Scientist: The target is a DUF4440 domain-containing protein from Alphaproteobacteria, with this sequence: MSFTDRALAEIDGLHRVLQRWFRAEGERDPALVLAHFDPGYTMITTAGTLLTLDVFRAALPGFWGSRPGLVMEIGRETVIHASPGSAVLTYTERQHLNGAVTDRFSTVLMLDRGEAGPAWRHLQETMIA

The starting minibinder is: MSRRALEEFARRLLRGLAFKDPEEGIRRVVLIGPLFSQFFPPEEARRLRRTLIRLLRERMRRR

The two are predicted to dock like this:
């Protein structure tokens, strides 16, 4: 599989890991989640706030089991630019929780780590009204 | 999200953060607060933050 094929698949893959984390399913080991991220990972939230990986790491234990029944549906994964070693992708995410539905449209920069799998380097998310 | 559901979520979050000192707990909530918008619309994220701080302040008053 090419790097871009792996990057497309990684979008849903990480969300399967996150969904299990929020639902308290499987192994309660933050390393299993954090392994998906480059050490320099940053994120711009739907509220326009820039966060670092350290902030995400600090919050992650508190999120274990915090959203039982959460469903995260990924769609429209698209590569919008690729270079040797990196790619920019977009995707949609629909979340279902307690009968409520929210949608976001997101852009991610991923880095090629070869056998270790793609790493999330930067994410920006926009809430779809 | 109902007030009851929001409080239950907030209590779960505080248990996961594991700080015993309410003052330290508030500092932790401020640190991670911007992440709440990853999982909540802005209005609900603000409600969660307020609820977390309120719960921690109640602990300070009961000592």

Colleague: However plausible they seem, all the structures and binding effects here are computed, not measured.

Scientist: True or false: the L13V/G16S/I32V/Q38N mutant is predicted to bind less tightly than the starting design.

Colleague: False; it is predicted to bind more tightly and becomes the reference. The starting design has no reliable placement on the target, whereas this one settles. Binder Asn38 lies against target Met43 and Thr45 and hydrogen bonds to Thr46 and Glu125, while its backbone bonds to Gln95 and Arg104. Binder Ser16 bonds to the target's Ala58 backbone, and binder Val13 and Val32 meet target Gly62 and Ala59. Small side chains may let the helices approach closely, but no single replacement can take the credit.

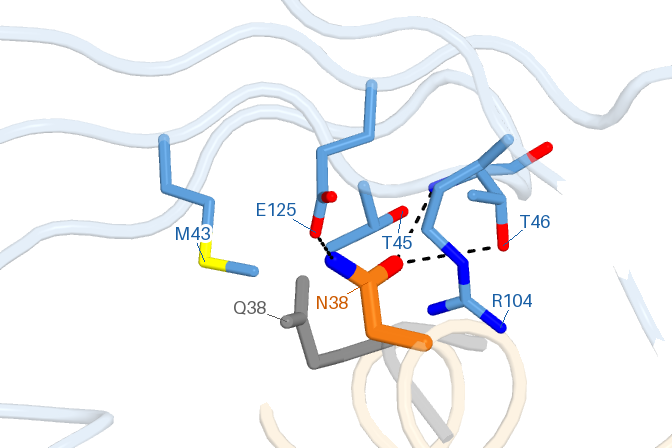
Q38N near target Met43, Thr45, Thr46, Arg104 and Glu125, with the old side chain gray, the new one orange and target residues blue. Here and below, any dashes link polar atoms that lie close in one sampled model; the description keeps to bonds found in a majority of the models.

Scientist: Say whether S16I/V32Y/F39I raises predicted binding.

Colleague: It doesn't; it lowers it sharply, leaving no dependable pose. In the reference, binder Ser16 and Val32 sit by the target's small Ala58 and Ala59, and binder Phe39 rests on target Phe22 and Met72. Isoleucine cannot make serine's side-chain hydrogen bond, tyrosine may crowd Ala59, and position 39 loses its ring. Any of these could contribute.

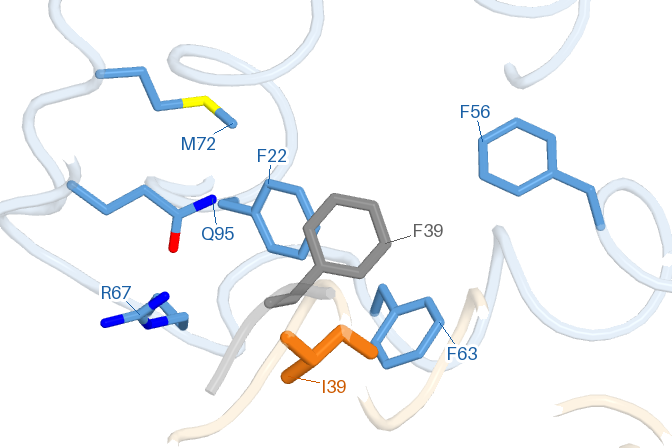
F39I, overlaid on the reference pose, with target Phe22, Phe56, Phe63, Arg67, Met72 and Gln95.

Scientist: Which direction does predicted binding move with L31V/P34L/F39Y?

Colleague: Upward, by a lot, so this is the new reference. Binder Tyr39 keeps target Phe22 and the backbone bond to Arg67, and trades Met72 for Phe63. Binder Val31 and Leu34 retain their predecessors' partners, target Val55 and Thr49, and removing proline may steady the second helix. Binder Met1, Phe9 and Arg12 gain contacts with target Ser66, Gly62 and Pro61, although binder Ser37 loses its hydrogen bonds. The benefit belongs to the combination.

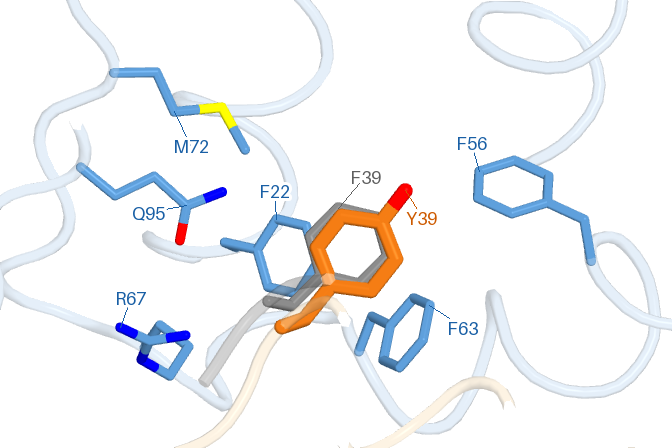
F39Y with target Phe22, Phe56, Phe63, Arg67, Met72 and Gln95.

Scientist: Is F9S/S16I/Y39H/F40L expected to be a stronger binder than the reference, or a weaker one?

Colleague: A much weaker one, with no trustworthy placement. Binder Phe9, Tyr39 and Phe40 all touch target Phe63 in the reference, and the two phenylalanines also reach Ser66. Smaller or more polar side chains probably dismantle that aromatic cluster. Binder Ser16, beside target Ala58, gains bulk too, so the cause stays uncertain.

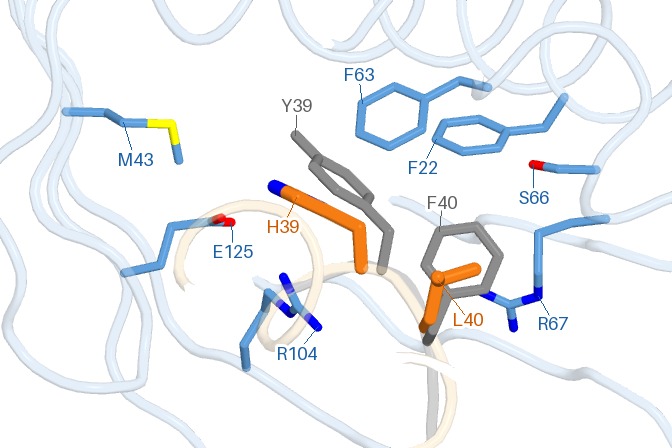
Y39H and F40L, overlaid on the reference pose, with target Phe22, Met43, Phe63, Ser66, Arg67, Arg104 and Glu125.

Scientist: True or false: R4E/R28M/F36A binds less tightly than the reference in the predictions.

Before you answer, that mutant also carries S37T, making it R4E/R28M/F36A/S37T.

Colleague: True, its predicted binding is weaker. Binder Arg28 forms a salt bridge with target Asp54, while neutral methionine only grazes Val55. Binder Phe36 rests on target Phe63, which alanine scarcely reaches. Binder Thr37 brushes target Thr46 and Ala47, and position 4 stays off the interface. Binder Val31 and Leu35 pick up contacts, apparently without making up for the losses.

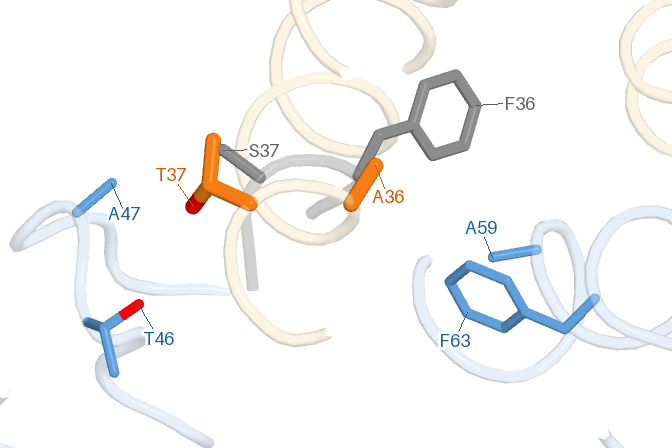
S37T and F36A with target Thr46, Ala47, Ala59 and Phe63.

Scientist: Say whether F19I improves computed binding.

Colleague: It doesn't; it lowers it greatly. Binder position 19 lies in a loop, and neither side chain makes lasting contact with the target. Binder Leu35 does lose target Met43, but the contacts don't really explain the drop. The phenylalanine might support the binder's own fold.

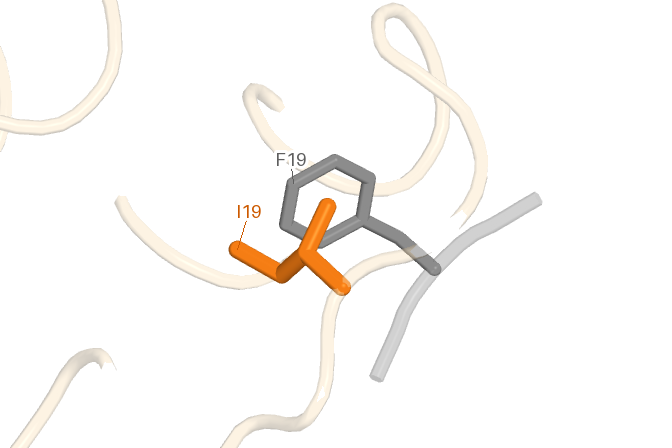
F19I, with no target residue close enough to be drawn.

Scientist: Which way does modelled binding go with R12L/R28S/L34I/N38F?

Colleague: Steeply downward, and the pose becomes uncertain. The replacements remove binder Arg12's bond to the target's Trp64 backbone, binder Arg28's charge pairing with Asp54, and the amide that binder Asn38 offers Thr46 and Glu125. Losing so much polar anchoring could explain it, though binder Leu34, on target Thr49, changes as well.

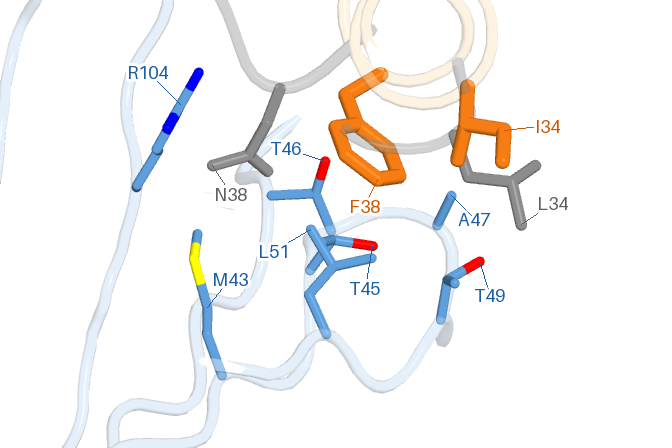
N38F and L34I with target Met43, Thr45, Thr46, Ala47, Thr49, Leu51 and Arg104.

Scientist: Which better describes S16R/R28E/V31A in the predictions: a stronger binder or a weaker one?

Colleague: A far weaker one. Binder Glu28 loses the salt bridge and has the same charge as target Asp54, which probably repels it. Binder Ala31 still touches target Val55. Binder Arg16 keeps target Ala58 and reaches Pro61, while binder Arg12 loses Pro61 and Gly62, so the long new side chain may displace its neighbour.

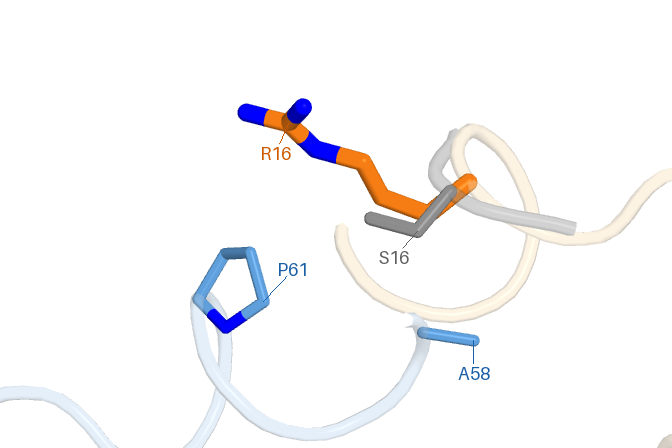
S16R with target Ala58 and Pro61.

Scientist: True or false: A18E/V31L/S37T/L52M is expected to bind less tightly than the reference.

Colleague: True, and by a wide margin. Binder Leu31 adds target Leu51 to Val55, and binder Thr37 newly touches Ala47, while positions 18 and 52 remain off the interface. Binder Arg12 stops packing against target Pro61 and Gly62, though it bonds to the latter's backbone. The added bulk may shift the helices; extra contacts need not mean a better fit.

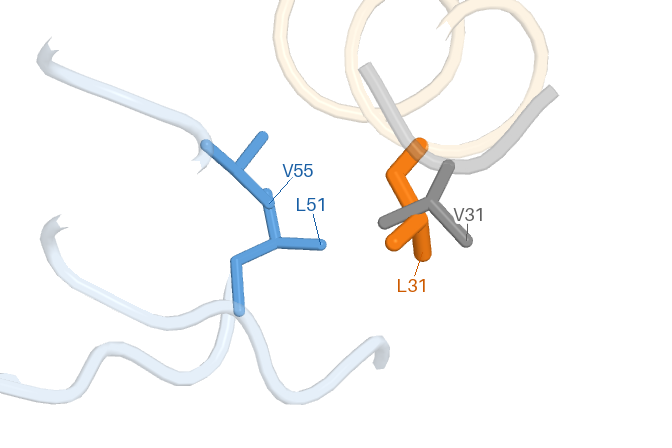
V31L with target Leu51 and Val55.

Scientist: Say whether R12V/N38S/F40H strengthens predicted binding.

Colleague: It doesn't; it weakens it greatly. Binder Val12 keeps target Pro61 but loses Gly62 and the Trp64 backbone bond. Binder Ser38 retains only its backbone bond to target Arg104, probably being too short for Thr46 and Glu125. Binder His40 gains a hydrogen bond to target Ser66 but leaves Phe63. Each replacement gives something up, and their effects can't be separated.

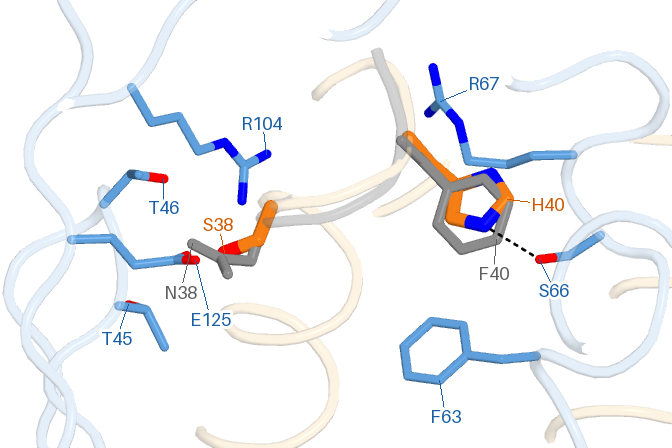
N38S and F40H with target Thr45, Thr46, Phe63, Ser66, Arg67, Arg104 and Glu125.

Scientist: Where does computed binding move with R28M alone?

Colleague: Far downward. Binder Met28 makes no lasting target contact where arginine paired with target Asp54, and binder Met1, Ser16 and Leu35 lose contacts too. Methionine is long and flexible but uncharged, so this isolated replacement suggests that the salt bridge helps hold the wider interface in position.

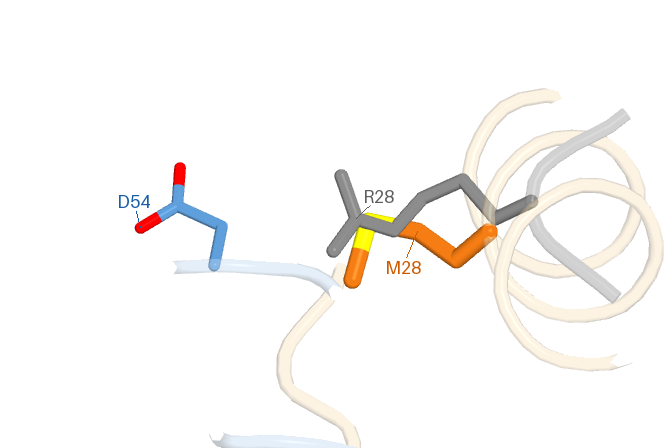
R28M with target Asp54.

Scientist: Should we expect R28Y/V31I/N38I/Y39M to be a stronger binder or a weaker one?

Colleague: A much weaker one is predicted, without a credible pose. The binder gives up the charge facing target Asp54, the amide facing Thr46 and Glu125, and the ring against Phe22 and Phe63, while adding bulk beside Val55. General hydrophobicity seems a poor substitute for those specific matches.

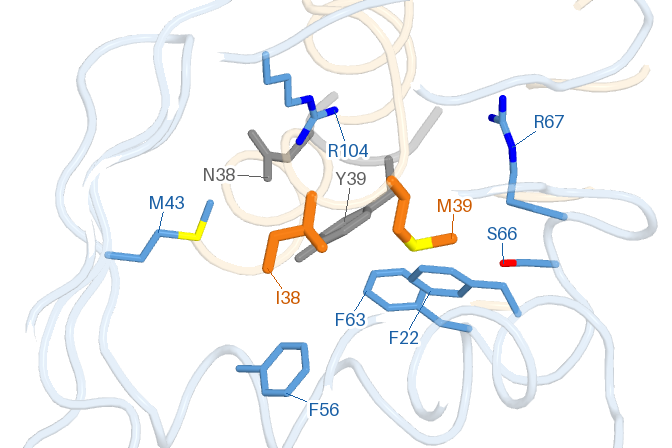
N38I and Y39M with target Phe22, Met43, Phe56, Phe63, Ser66, Arg67 and Arg104.

Scientist: True or false: A10G lowers predicted binding relative to the reference.

Colleague: False; it is predicted to bind more tightly and is carried forward as the reference. Neither alanine nor glycine at this position in the binder's first helix touches the target steadily, and binder Met1 loses target Ser66. The contacts don't explain the gain, and glycine usually destabilizes helices, so this is no general recipe.

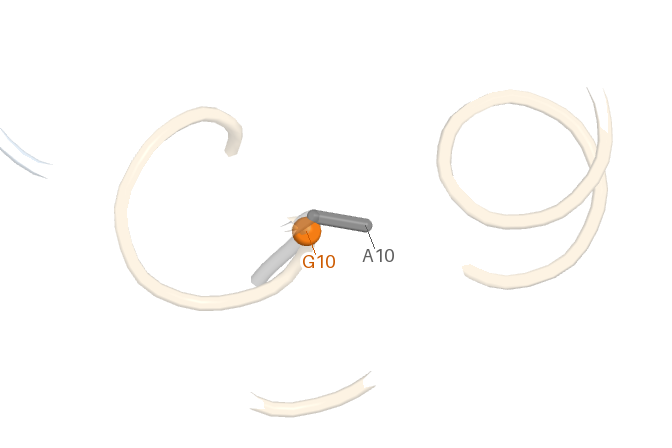
A10G, with no target residue near enough to be drawn.

Scientist: Say whether F9R/S16Y/V31L/Y39T raises modelled binding.

Colleague: It doesn't; it falls a long way. Binder Arg9 bonds to the backbone of target Gly62 and Trp64 but lacks phenylalanine's contact with Phe63, and binder Arg12 loses its own Trp64 bond. Binder Tyr16 trades target Ala58 for Pro61, and Leu31 again reaches Leu51. Binder Thr39 still touches target Phe22 and Phe63, though with less surface than a ring. The first helix may sit less well.

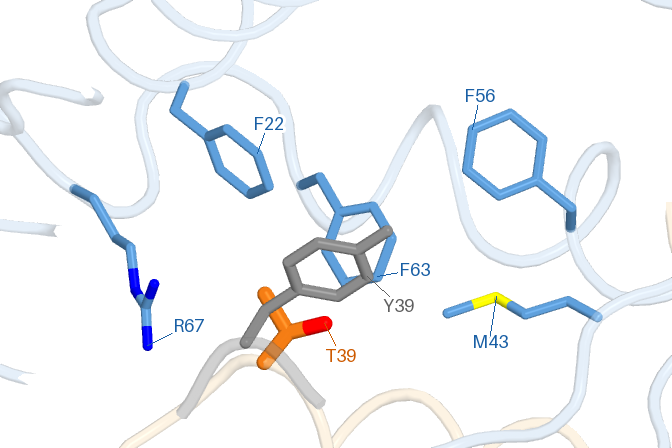
Y39T with target Phe22, Met43, Phe56, Phe63 and Arg67.

Scientist: Which direction does predicted binding take with R4E/E24A/V31L/R49H?

Colleague: Sharply downward. Of these binder positions only 31 touches the target, with leucine adding Leu51 to Val55. Every mutant that restores Leu31 has fared much worse, which hints that valine fits better. But that replacement never comes alone, and the charge changes here could affect the binder's fold.

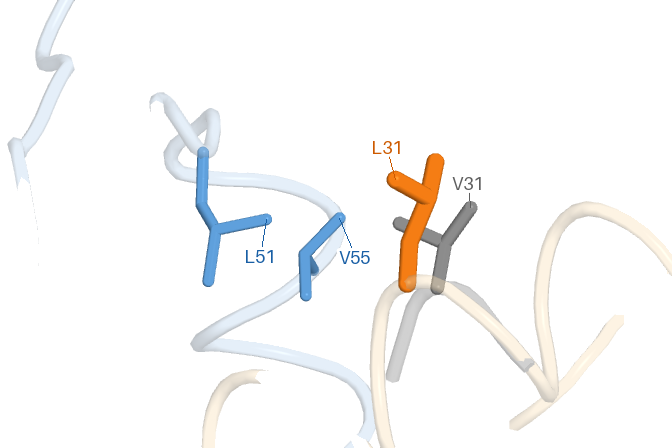
V31L beside target Leu51 and Val55.

Scientist: With Gly10 now in the binder, does R28M give a stronger or a weaker predicted binder?

Colleague: A far weaker one again. The salt bridge to target Asp54 disappears, and binder Met28 finds no steady partner. This time the other contacts stay in place, which strengthens the case that the charge pair itself matters.

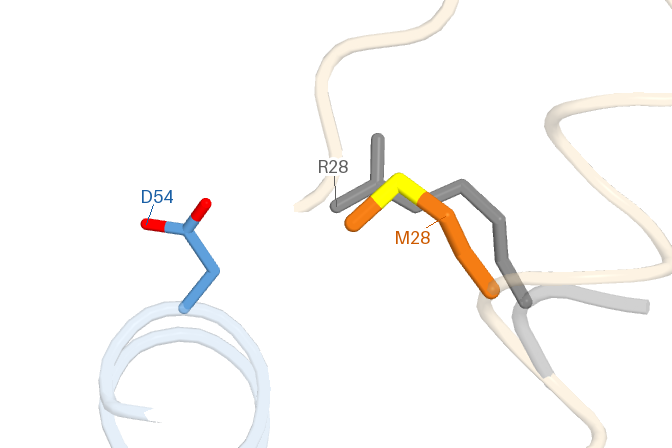
R28M beside target Asp54.

Scientist: True or false: F36A alone is expected to bind less tightly than the reference.

Colleague: True, much less tightly. Binder Ala36 hardly reaches target Phe63, and binder Val13 and Leu35 lose Ala59 and Val55. The ring probably fills space that keeps its neighbours seated. Oddly, the earlier mutant containing both F36A and R28M suffered less than either does alone, so these effects don't simply add.

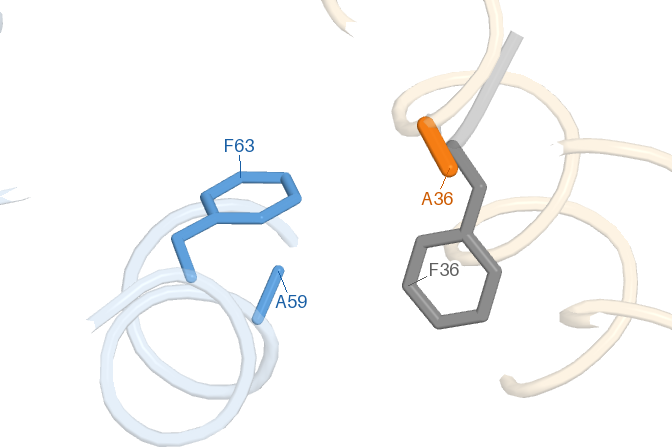
F36A with target Ala59 and Phe63.

Scientist: Which design comes out best overall?

Colleague: The one carrying A10G/L13V/G16S/L31V/I32V/P34L/Q38N/F39Y, with a confidently modelled interface and far better predicted binding than the start: MSRRALEEFGRRVLRSLAFKDPEEGIRRVVVVGLLFSNYFPPEEARRLRRTLIRLLRERMRRR

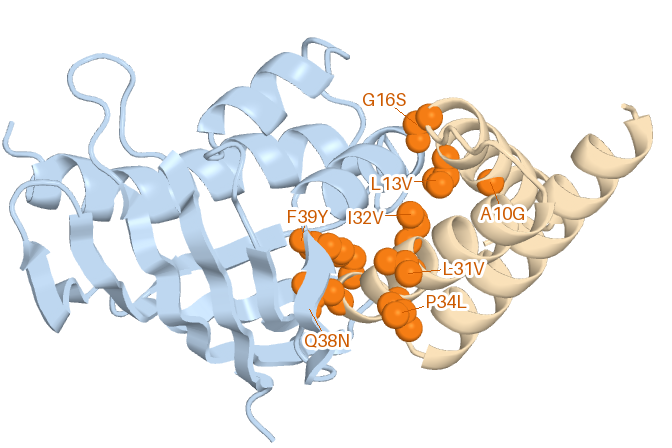
The final complex, with the target pale blue, the binder pale orange and side chains that differ from the start as orange spheres.

Scientist: What does this target want from a binder?

Colleague: The predictions favor aromatic rings around target Phe63, supplied by binder Phe9, Phe36, Tyr39 and Phe40, with Leu35 filling the adjoining hydrophobic patch and Leu34 on target Thr49. They favor a positive charge at binder position 28 for target Asp54, and a short amide at 38 for Thr46 and Glu125. Binder Arg12 bonds to the target's Trp64 backbone despite lying near the target's own Arg28, and binder Glu44 pairs with target Arg67. Along target Val55, Ala58 and Ala59, compact residues seem preferred: valines at binder positions 13, 31 and 32, and serine at 16.

Single replacements support binder Arg28 and Phe36, along with Phe19 and Gly10 outside the interface; the rest is inferred from combinations and contacts. The predictions argue against removing the charge at 28, shrinking the aromatic cluster, replacing Asn38 with a hydrophobic residue, or adding bulk at 16, 31 and 32.